Side-chain replacements in a minibinder against the sigma factor SigW

The binder covers a largely helical surface in the N-terminal part of the ECF RNA polymerase sigma factor SigW from Alphaproteobacteria, where aliphatic and aromatic side chains lie among polar and charged ones. All structures and binding effects described here are inferred by computation, and none is measured.

Target sequence: MSTARRIYEEYLVASTRTGDKKAAIELVELRGPRLLLHATRLLGNHDEAQDAVQDAWIDIFKGLKSLRSDAAFPVWALRIVTRKCAALIKGKQRDRSLAAALAPEMPQLVEPPPGVSRDLAQAIAALPSAQAATVALFYLEDLSLTEVSIALDIPVGTVKSRLSLARRNLKTALEGENDV

Starting binder, 66 residues: MSYYEEKMRMFERKYEEYDRAYERAKAEAEGEEGEELAEELEGDALFYFYLYVIFRWFYELEKRRQ

Co-folded model of the target and the binder:
Amino acid sequence: MSTARRIYEEYLVASTRTGDKKAAIELVELRGPRLLLHATRLLGNHDEAQDAVQDAWIDIFKGLKSLRSDAAFPVWALRIVTRKCAALIKGKQRDRSLAAALAPEMPQLVEPPPGVSRDLAQAIAALPSAQAATVALFYLEDLSLTEVSIALDIPVGTVKSRLSLARRNLKTALEGENDV
Amino acid sequence: MSYYEEKMRMFERKYEEYDRAYERAKAEAEGEEGEELAEELEGDALFYFYLYVIFRWFYELEKRRQ
């Protein structure tokens, strides 16, 4: 991830907080795809991910003036998405007896993030949901271990163990299963 | 009309309505009460603009996937 992009996003956040309307449009265009990818990894369902991100954006704009640091915006926004996704997952668990009669919706492949190969994006999408989200935040979004812990609302130790498992799975996937 | 297009147009109209109301209230403000009304309208206009931006983005995503 580019440091220049992080700085530009901070500028857009600061400008949006002052009421700059063009900045708000650009902020949603810049951050929106990454929030949608995050929700898709957590939910495995594109339509549910869109609903979660829609609700998240409403909360993001409601809370934007309360955000203490423009630099904190990406992690803060990701955490809001994580919580919306968790609420959807919890609701689905309550409906499990009804859902047993219905086929679950299959995960869909999404466009890779800018600067990421299609092979890498597909390998991440093939990981178990928790590993995929953790890997994407750490390697593709360039978040620190602490930032990933905050964004996913999980302990740092859990982040480390998920990354360890994911590294093995990614290595196998990128080298090809039969490339021995 | 798609759900996202309908919402986008609705929030755009709401923004324009409240922005006009804000400009009128600002021009006519007398005392603290008049200034408070203008500030409330300004905040409402801005939030409707944010809702417009959100639904505009989803509408553009919907168009790209067709």

The binder's second helix supplies most of the starting interface, running from target G19 and K21, across I25, V28, W57 and F61, to Q50 and H46. Each variant is made from, and compared with, the best design so far, called the reference.

1. Replacing V with M at position 53, in the second helix, weakens predicted binding. Binder V53 rests against target I25 and V28, whereas the variant cannot be placed on the target with confidence. Methionine is also nonpolar, but may be too long for this space. The starting design remains the reference.

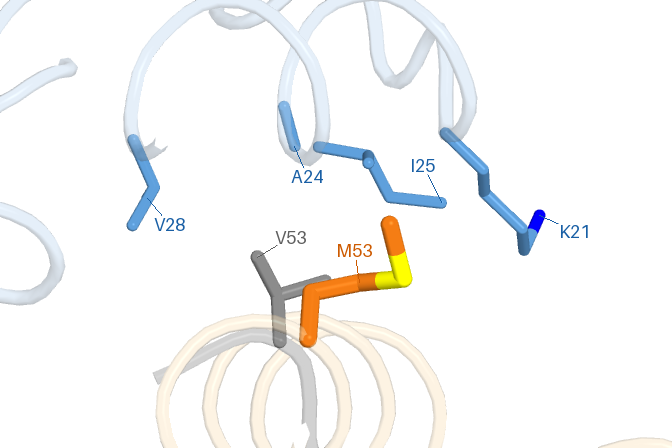
V to M at position 53, superposed on the earlier pose near target K21, A24, I25 and V28, with the old side chain gray, the new one orange and target residues blue. The close-ups each come from a single predicted structure, whose polar contacts are dashed; a bond that most other predictions lack is treated as absent in the text.

2. With Y to T at position 4 and F to W at position 58, computed binding goes down sharply. In the reference, Y4 of the first helix hydrogen-bonds to target Q50, and F58 of the second lies against target Q50, V53 and Q54. No reliable pose emerges for the variant. The larger indole may crowd this site, although its effect cannot be separated from that of shortening residue 4.

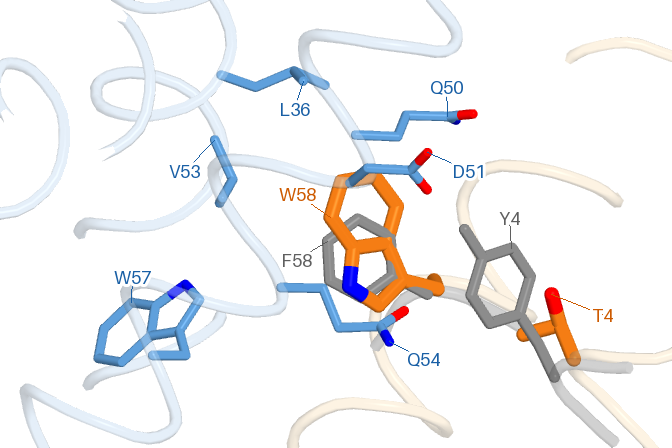
F to W at position 58 and Y to T at position 4, with target L36, Q50, D51, V53, Q54 and W57.

3. The second-helix replacements L to I at position 46 and F to L at position 55 make predicted binding much weaker. Binder L46 normally meets the target's loop residue G19, and F55 meets target Q54. The variant has no dependable pose. Both positions stay hydrophobic, so shape may matter at one or both.

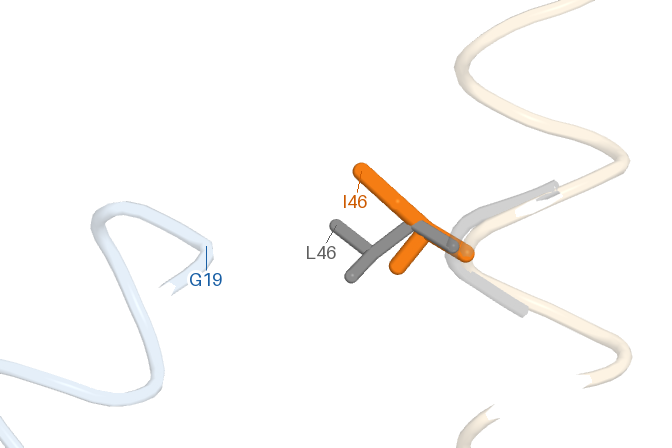
L to I at position 46, superposed on the earlier pose beside target G19.

4. Combining F to Y at position 49 with F to L at position 55 greatly decreases predicted affinity. Binder F49, on the second helix, covers target K21 and I25; after the replacements, the binder's placement is uncertain. The loss of the ring facing target Q54 is shared with the preceding variant and is a plausible cause, but the added hydroxyl could also contribute.

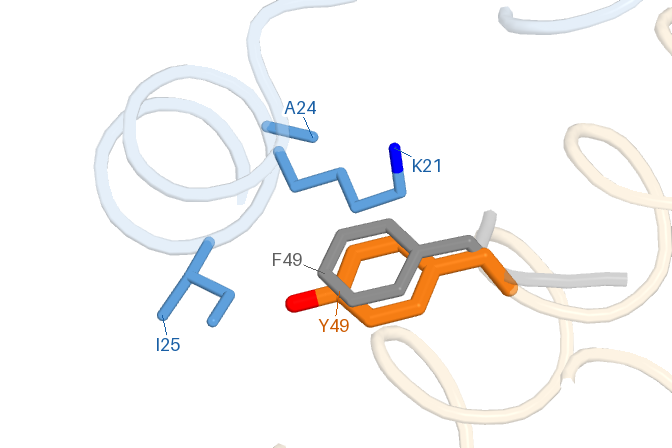
F to Y at position 49, with target K21, A24 and I25.

5. For E to Q at position 40 together with F to L at position 58, predicted affinity increases. Residue 40, in the second helix, has no persistent target contact in either form. L58 keeps target Q54 but gives up Q50 and V53, while binder W57 gains contact with target V53 and W57. The smaller leucine may let the neighbouring indole settle closer, though removing a negative charge could also help. Both replacements enter the reference.

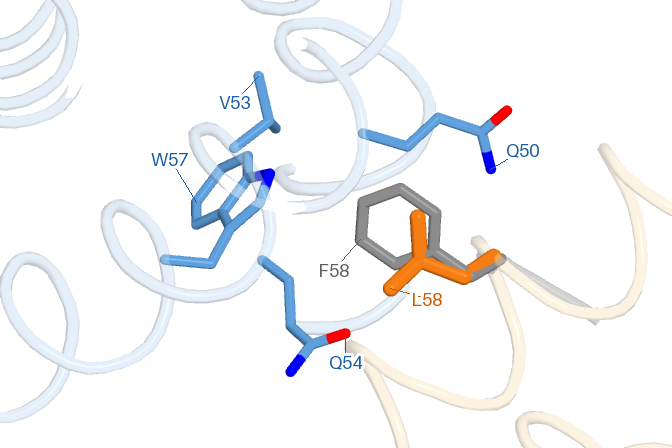
F to L at position 58, with target Q50, V53, Q54 and W57.

6. Changing L to V at position 58 lowers computed binding. Valine touches target Q50 as well as Q54, and binder L61 engages target L36. However, binder Y4 loses its hydrogen bond to target Q50, and binder F47 and R56 lose target F61 and I25, respectively. The short, β-branched side chain, less suited to a helix than leucine, may shift how the whole helix sits. Leucine stays.

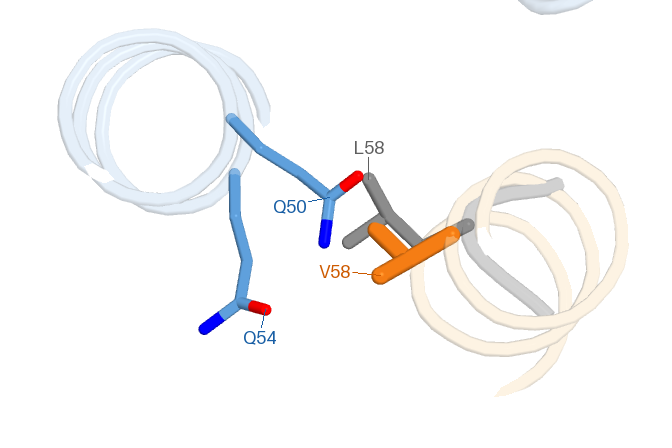
L to V at position 58, with target Q50 and Q54.

7. Replacing E with R at position 23 leaves predicted binding essentially unchanged. Neither side chain at this first-helix position makes lasting contact with the target, which probably explains why reversing the charge matters so little. The reference keeps glutamate.

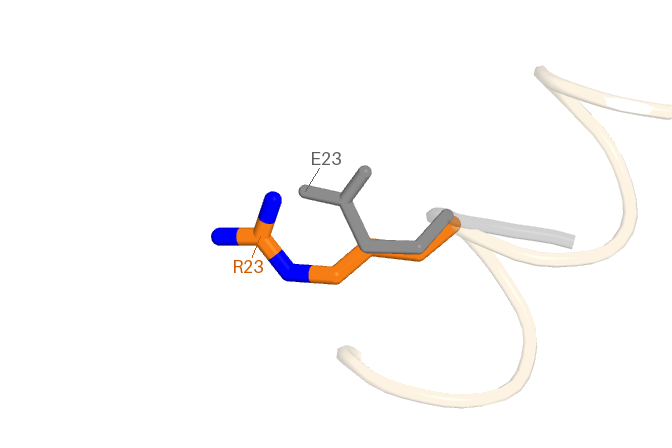
E to R at position 23, with no target residue near enough to draw.

8. With F to D at position 49 and R to Q at position 65, predicted binding is weaker. The binder adopts a different pose, in which D49 has left target K21 and I25, and Q65, near the end of the second helix, has left target H46. A small carboxylate is probably a poor substitute for a ring lying on nonpolar atoms, even beside a lysine, but the replacements are not tested separately.

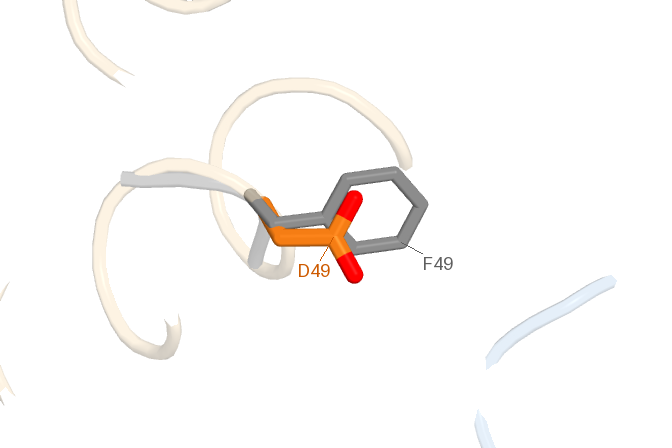
F to D at position 49, with the old binder superposed on the new pose and no target residue near enough to draw.

9. Changing V to A at position 53 has little effect on predicted affinity. Alanine keeps target I25 and loses V28, while binder R56 forms a salt bridge with target E29 that may compensate. The position appears to accept a smaller side chain more readily than a longer one. Valine is retained.

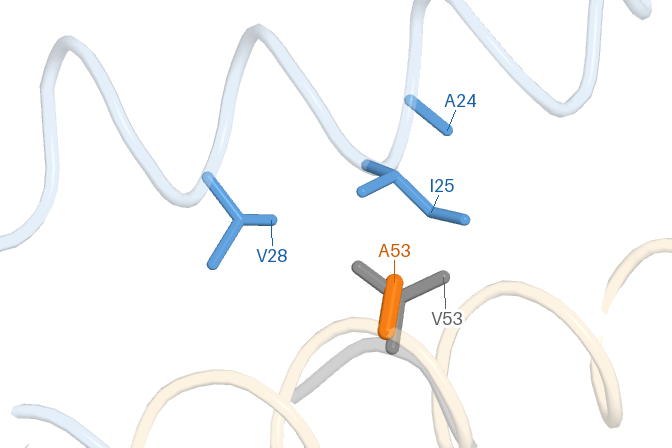
V to A at position 53, with target A24, I25 and V28.

10. With F to Q at position 55 and L to F at position 61, computed binding falls steeply. Q55 hydrogen-bonds to target Q54 where the ring used to rest. F61, on the second helix, meets target L36 and H46, whereas leucine only grazed L36, and binder E62 gains a hydrogen bond to target Q50. Against this, binder E60 approaches the like-charged target E29, and binder F47 loses target F61. Repulsion and poorer packing may outweigh the new bonds.

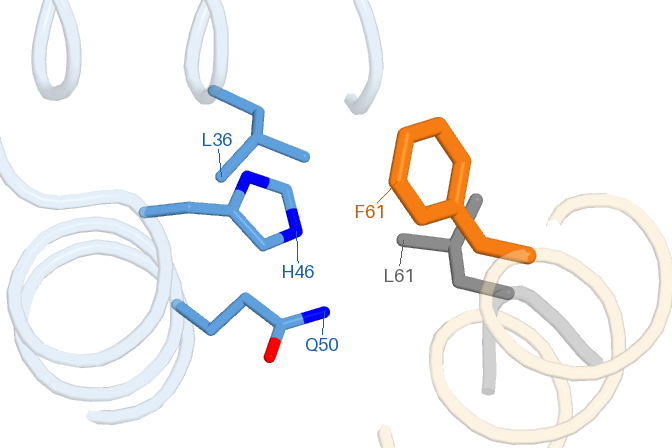
L to F at position 61, with target L36, H46 and Q50.

11. The pair Y to V at position 50 and R to Y at position 65 causes a large decrease in predicted affinity. Binder Y50, on the second helix, hydrogen-bonds to the backbone of target T16 and nestles against T16, A24 and F61. In the variant the binder moves, with V50 at target H38 and E141, and Y65 far from target H46, at Q122 and A125. Valine offers neither ring nor hydroxyl, so an anchor may be lost, though residue 65 also changes.

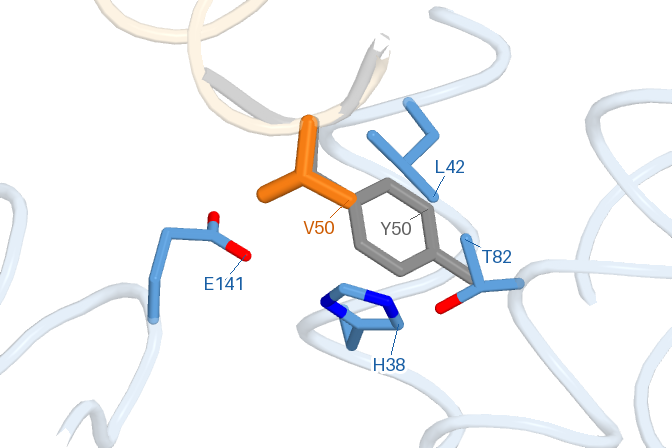
Y to V at position 50, with the old binder superposed on the new pose near target H38, L42, T82 and E141.

12. With Y to S at position 4 and F to W at position 47, predicted binding is stronger. Serine gives up the hydrogen bond to target Q50. W47, on the second helix, retains target F61 and K62 and extends to I58, which binder L51 no longer touches. The broader indole plausibly covers this nonpolar patch better, although the pair does not isolate its contribution. This variant becomes the reference.

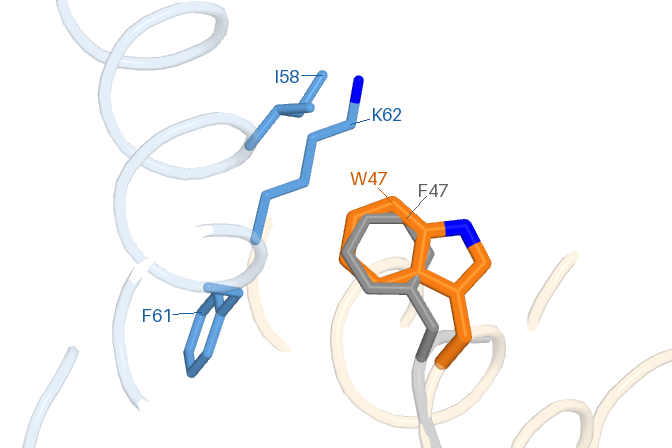
F to W at position 47, with target I58, F61 and K62.

13. Making V to I at position 53 and I to F at position 54 weakens predicted binding severely. Binder V53 sits on target I25 and V28, and its neighbour I54 on target W57, I58 and F61. The variant yields no trustworthy pose. Enlarging adjacent residues at the centre of the interface may hold the helix off the surface, and neither replacement is kept.

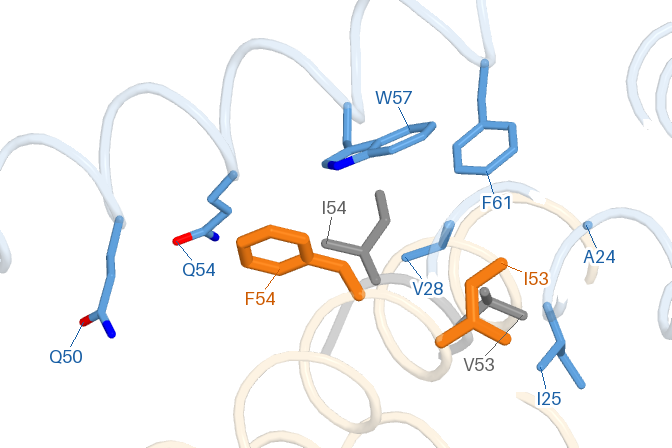
I to F at position 54 and V to I at position 53, with target A24, I25, V28, Q50, Q54, W57 and F61.

14. For F to Y at position 49 with F to I at position 55, computed binding goes down substantially. Y49 still covers target K21 and I25, I55 still meets target Q54, and binder I54 now reaches Q54 too. These contacts do not explain the decline. Every variant so far lacking F55 fares much worse, but each carries a second replacement.

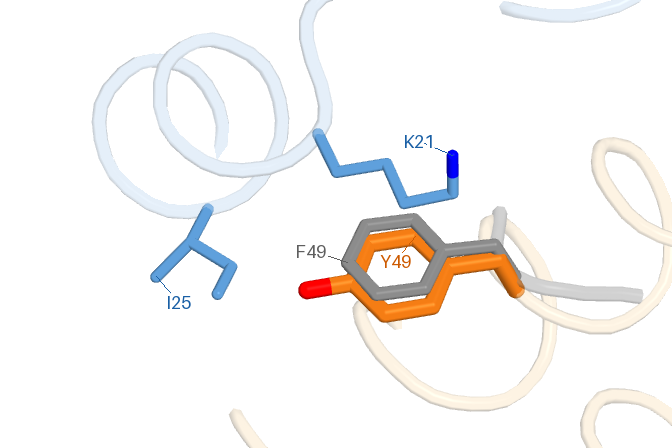
F to Y at position 49, with target K21 and I25.

15. Replacing Y with M at position 15, in the first helix, increases predicted affinity. The tyrosine lay against target K21, whereas methionine has no stable target contact. Elsewhere, binder K7 gains a salt bridge to target D47 and hydrogen bonds to the D47 backbone and to Q50. The benefit is probably indirect, perhaps through a repositioning of the first helix. M15 joins the reference.

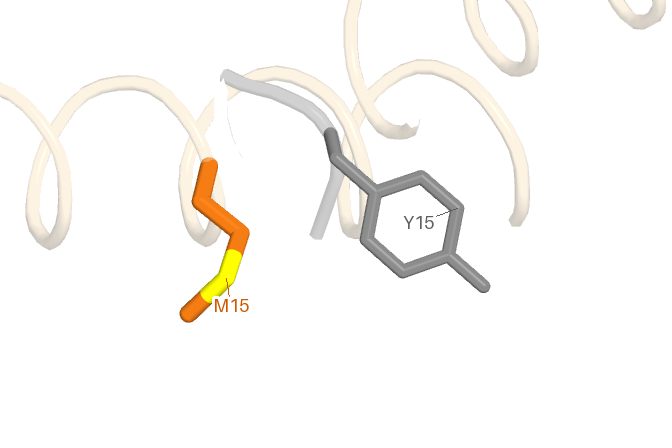
Y to M at position 15, with the old binder superposed on the new pose and no target residue near enough to draw.

16. With S to Y at position 4, computed binding stays about level. Unlike serine, the restored tyrosine brushes target Q50, D51 and Q54. Binder K7 loses its bonds to target D47 and Q50, while binder D19 and L46 gain target K21 and binder R65 forms a salt bridge with target D47. These exchanges appear to balance, and serine stays.

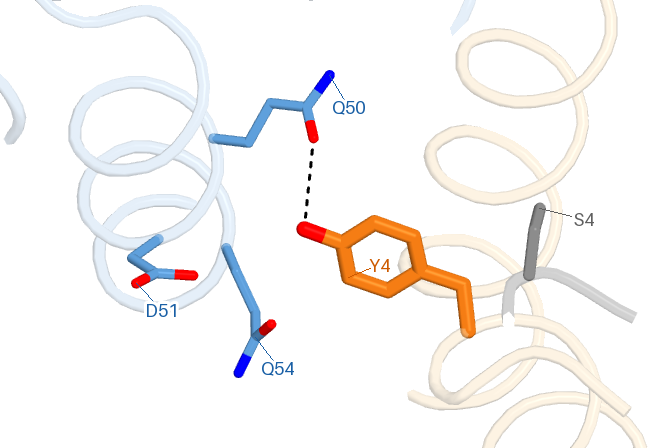
S to Y at position 4, with the old binder superposed on the new pose near target Q50, D51 and Q54.

17. The replacements L to M at position 61 and R to G at position 65 scarcely alter predicted affinity. Residue 61 moves from target L36 to P33. Glycine loses the arginine's hydrogen bond and packing with target H46, but the backbone of binder Q66 bonds to H46 instead. Binder K7 loses its salt bridge to target D47 and its bond to Q50. This end of the helix seems adaptable, and the reference stands.

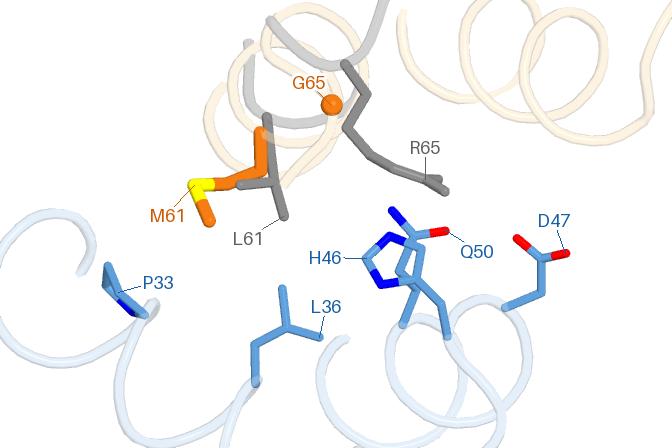
R to G at position 65 and L to M at position 61, with target P33, L36, H46, D47 and Q50.

The best design is variant 15, which carries S4, M15, Q40, W47 and L58. Its predicted binding is far stronger than that of the starting design, and its interface is modelled with confidence.

Final binder: MSYSEEKMRMFERKMEEYDRAYERAKAEAEGEEGEELAEQLEGDALWYFYLYVIFRWLYELEKRRQ

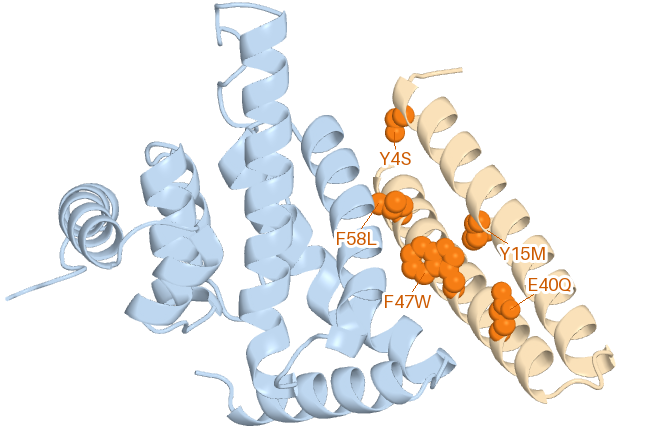
The final complex, with the target pale blue, the binder pale orange and side chains that differ from the start as orange spheres.

The predictions favor a helix that presents a closely fitted hydrophobic face to SigW. Aromatic binder residues carry much of it: W47 on target I58, F61 and K62; F49 on target K21 and I25; Y50 on target A24 and F61, with a hydrogen bond to the T16 backbone; F55 on target Q54; and W57 on target V28, G32, P33, V53 and W57. Among these, the favored binder residues are aliphatic: leucine at 46, valine or alanine at 53, isoleucine at 54 and leucine at 58. At the polar rim, binder K7 complements target D47, D51 and Q50, and binder R65 meets target H46, although these contacts can be traded for others.

The predictions disfavor methionine at binder position 53 and valine at 58. With less certainty, because the replacements come in pairs, they also argue against added bulk at 54, tryptophan at 58, replacing F49, Y50 or F55, and bringing an acidic side chain close to target E29.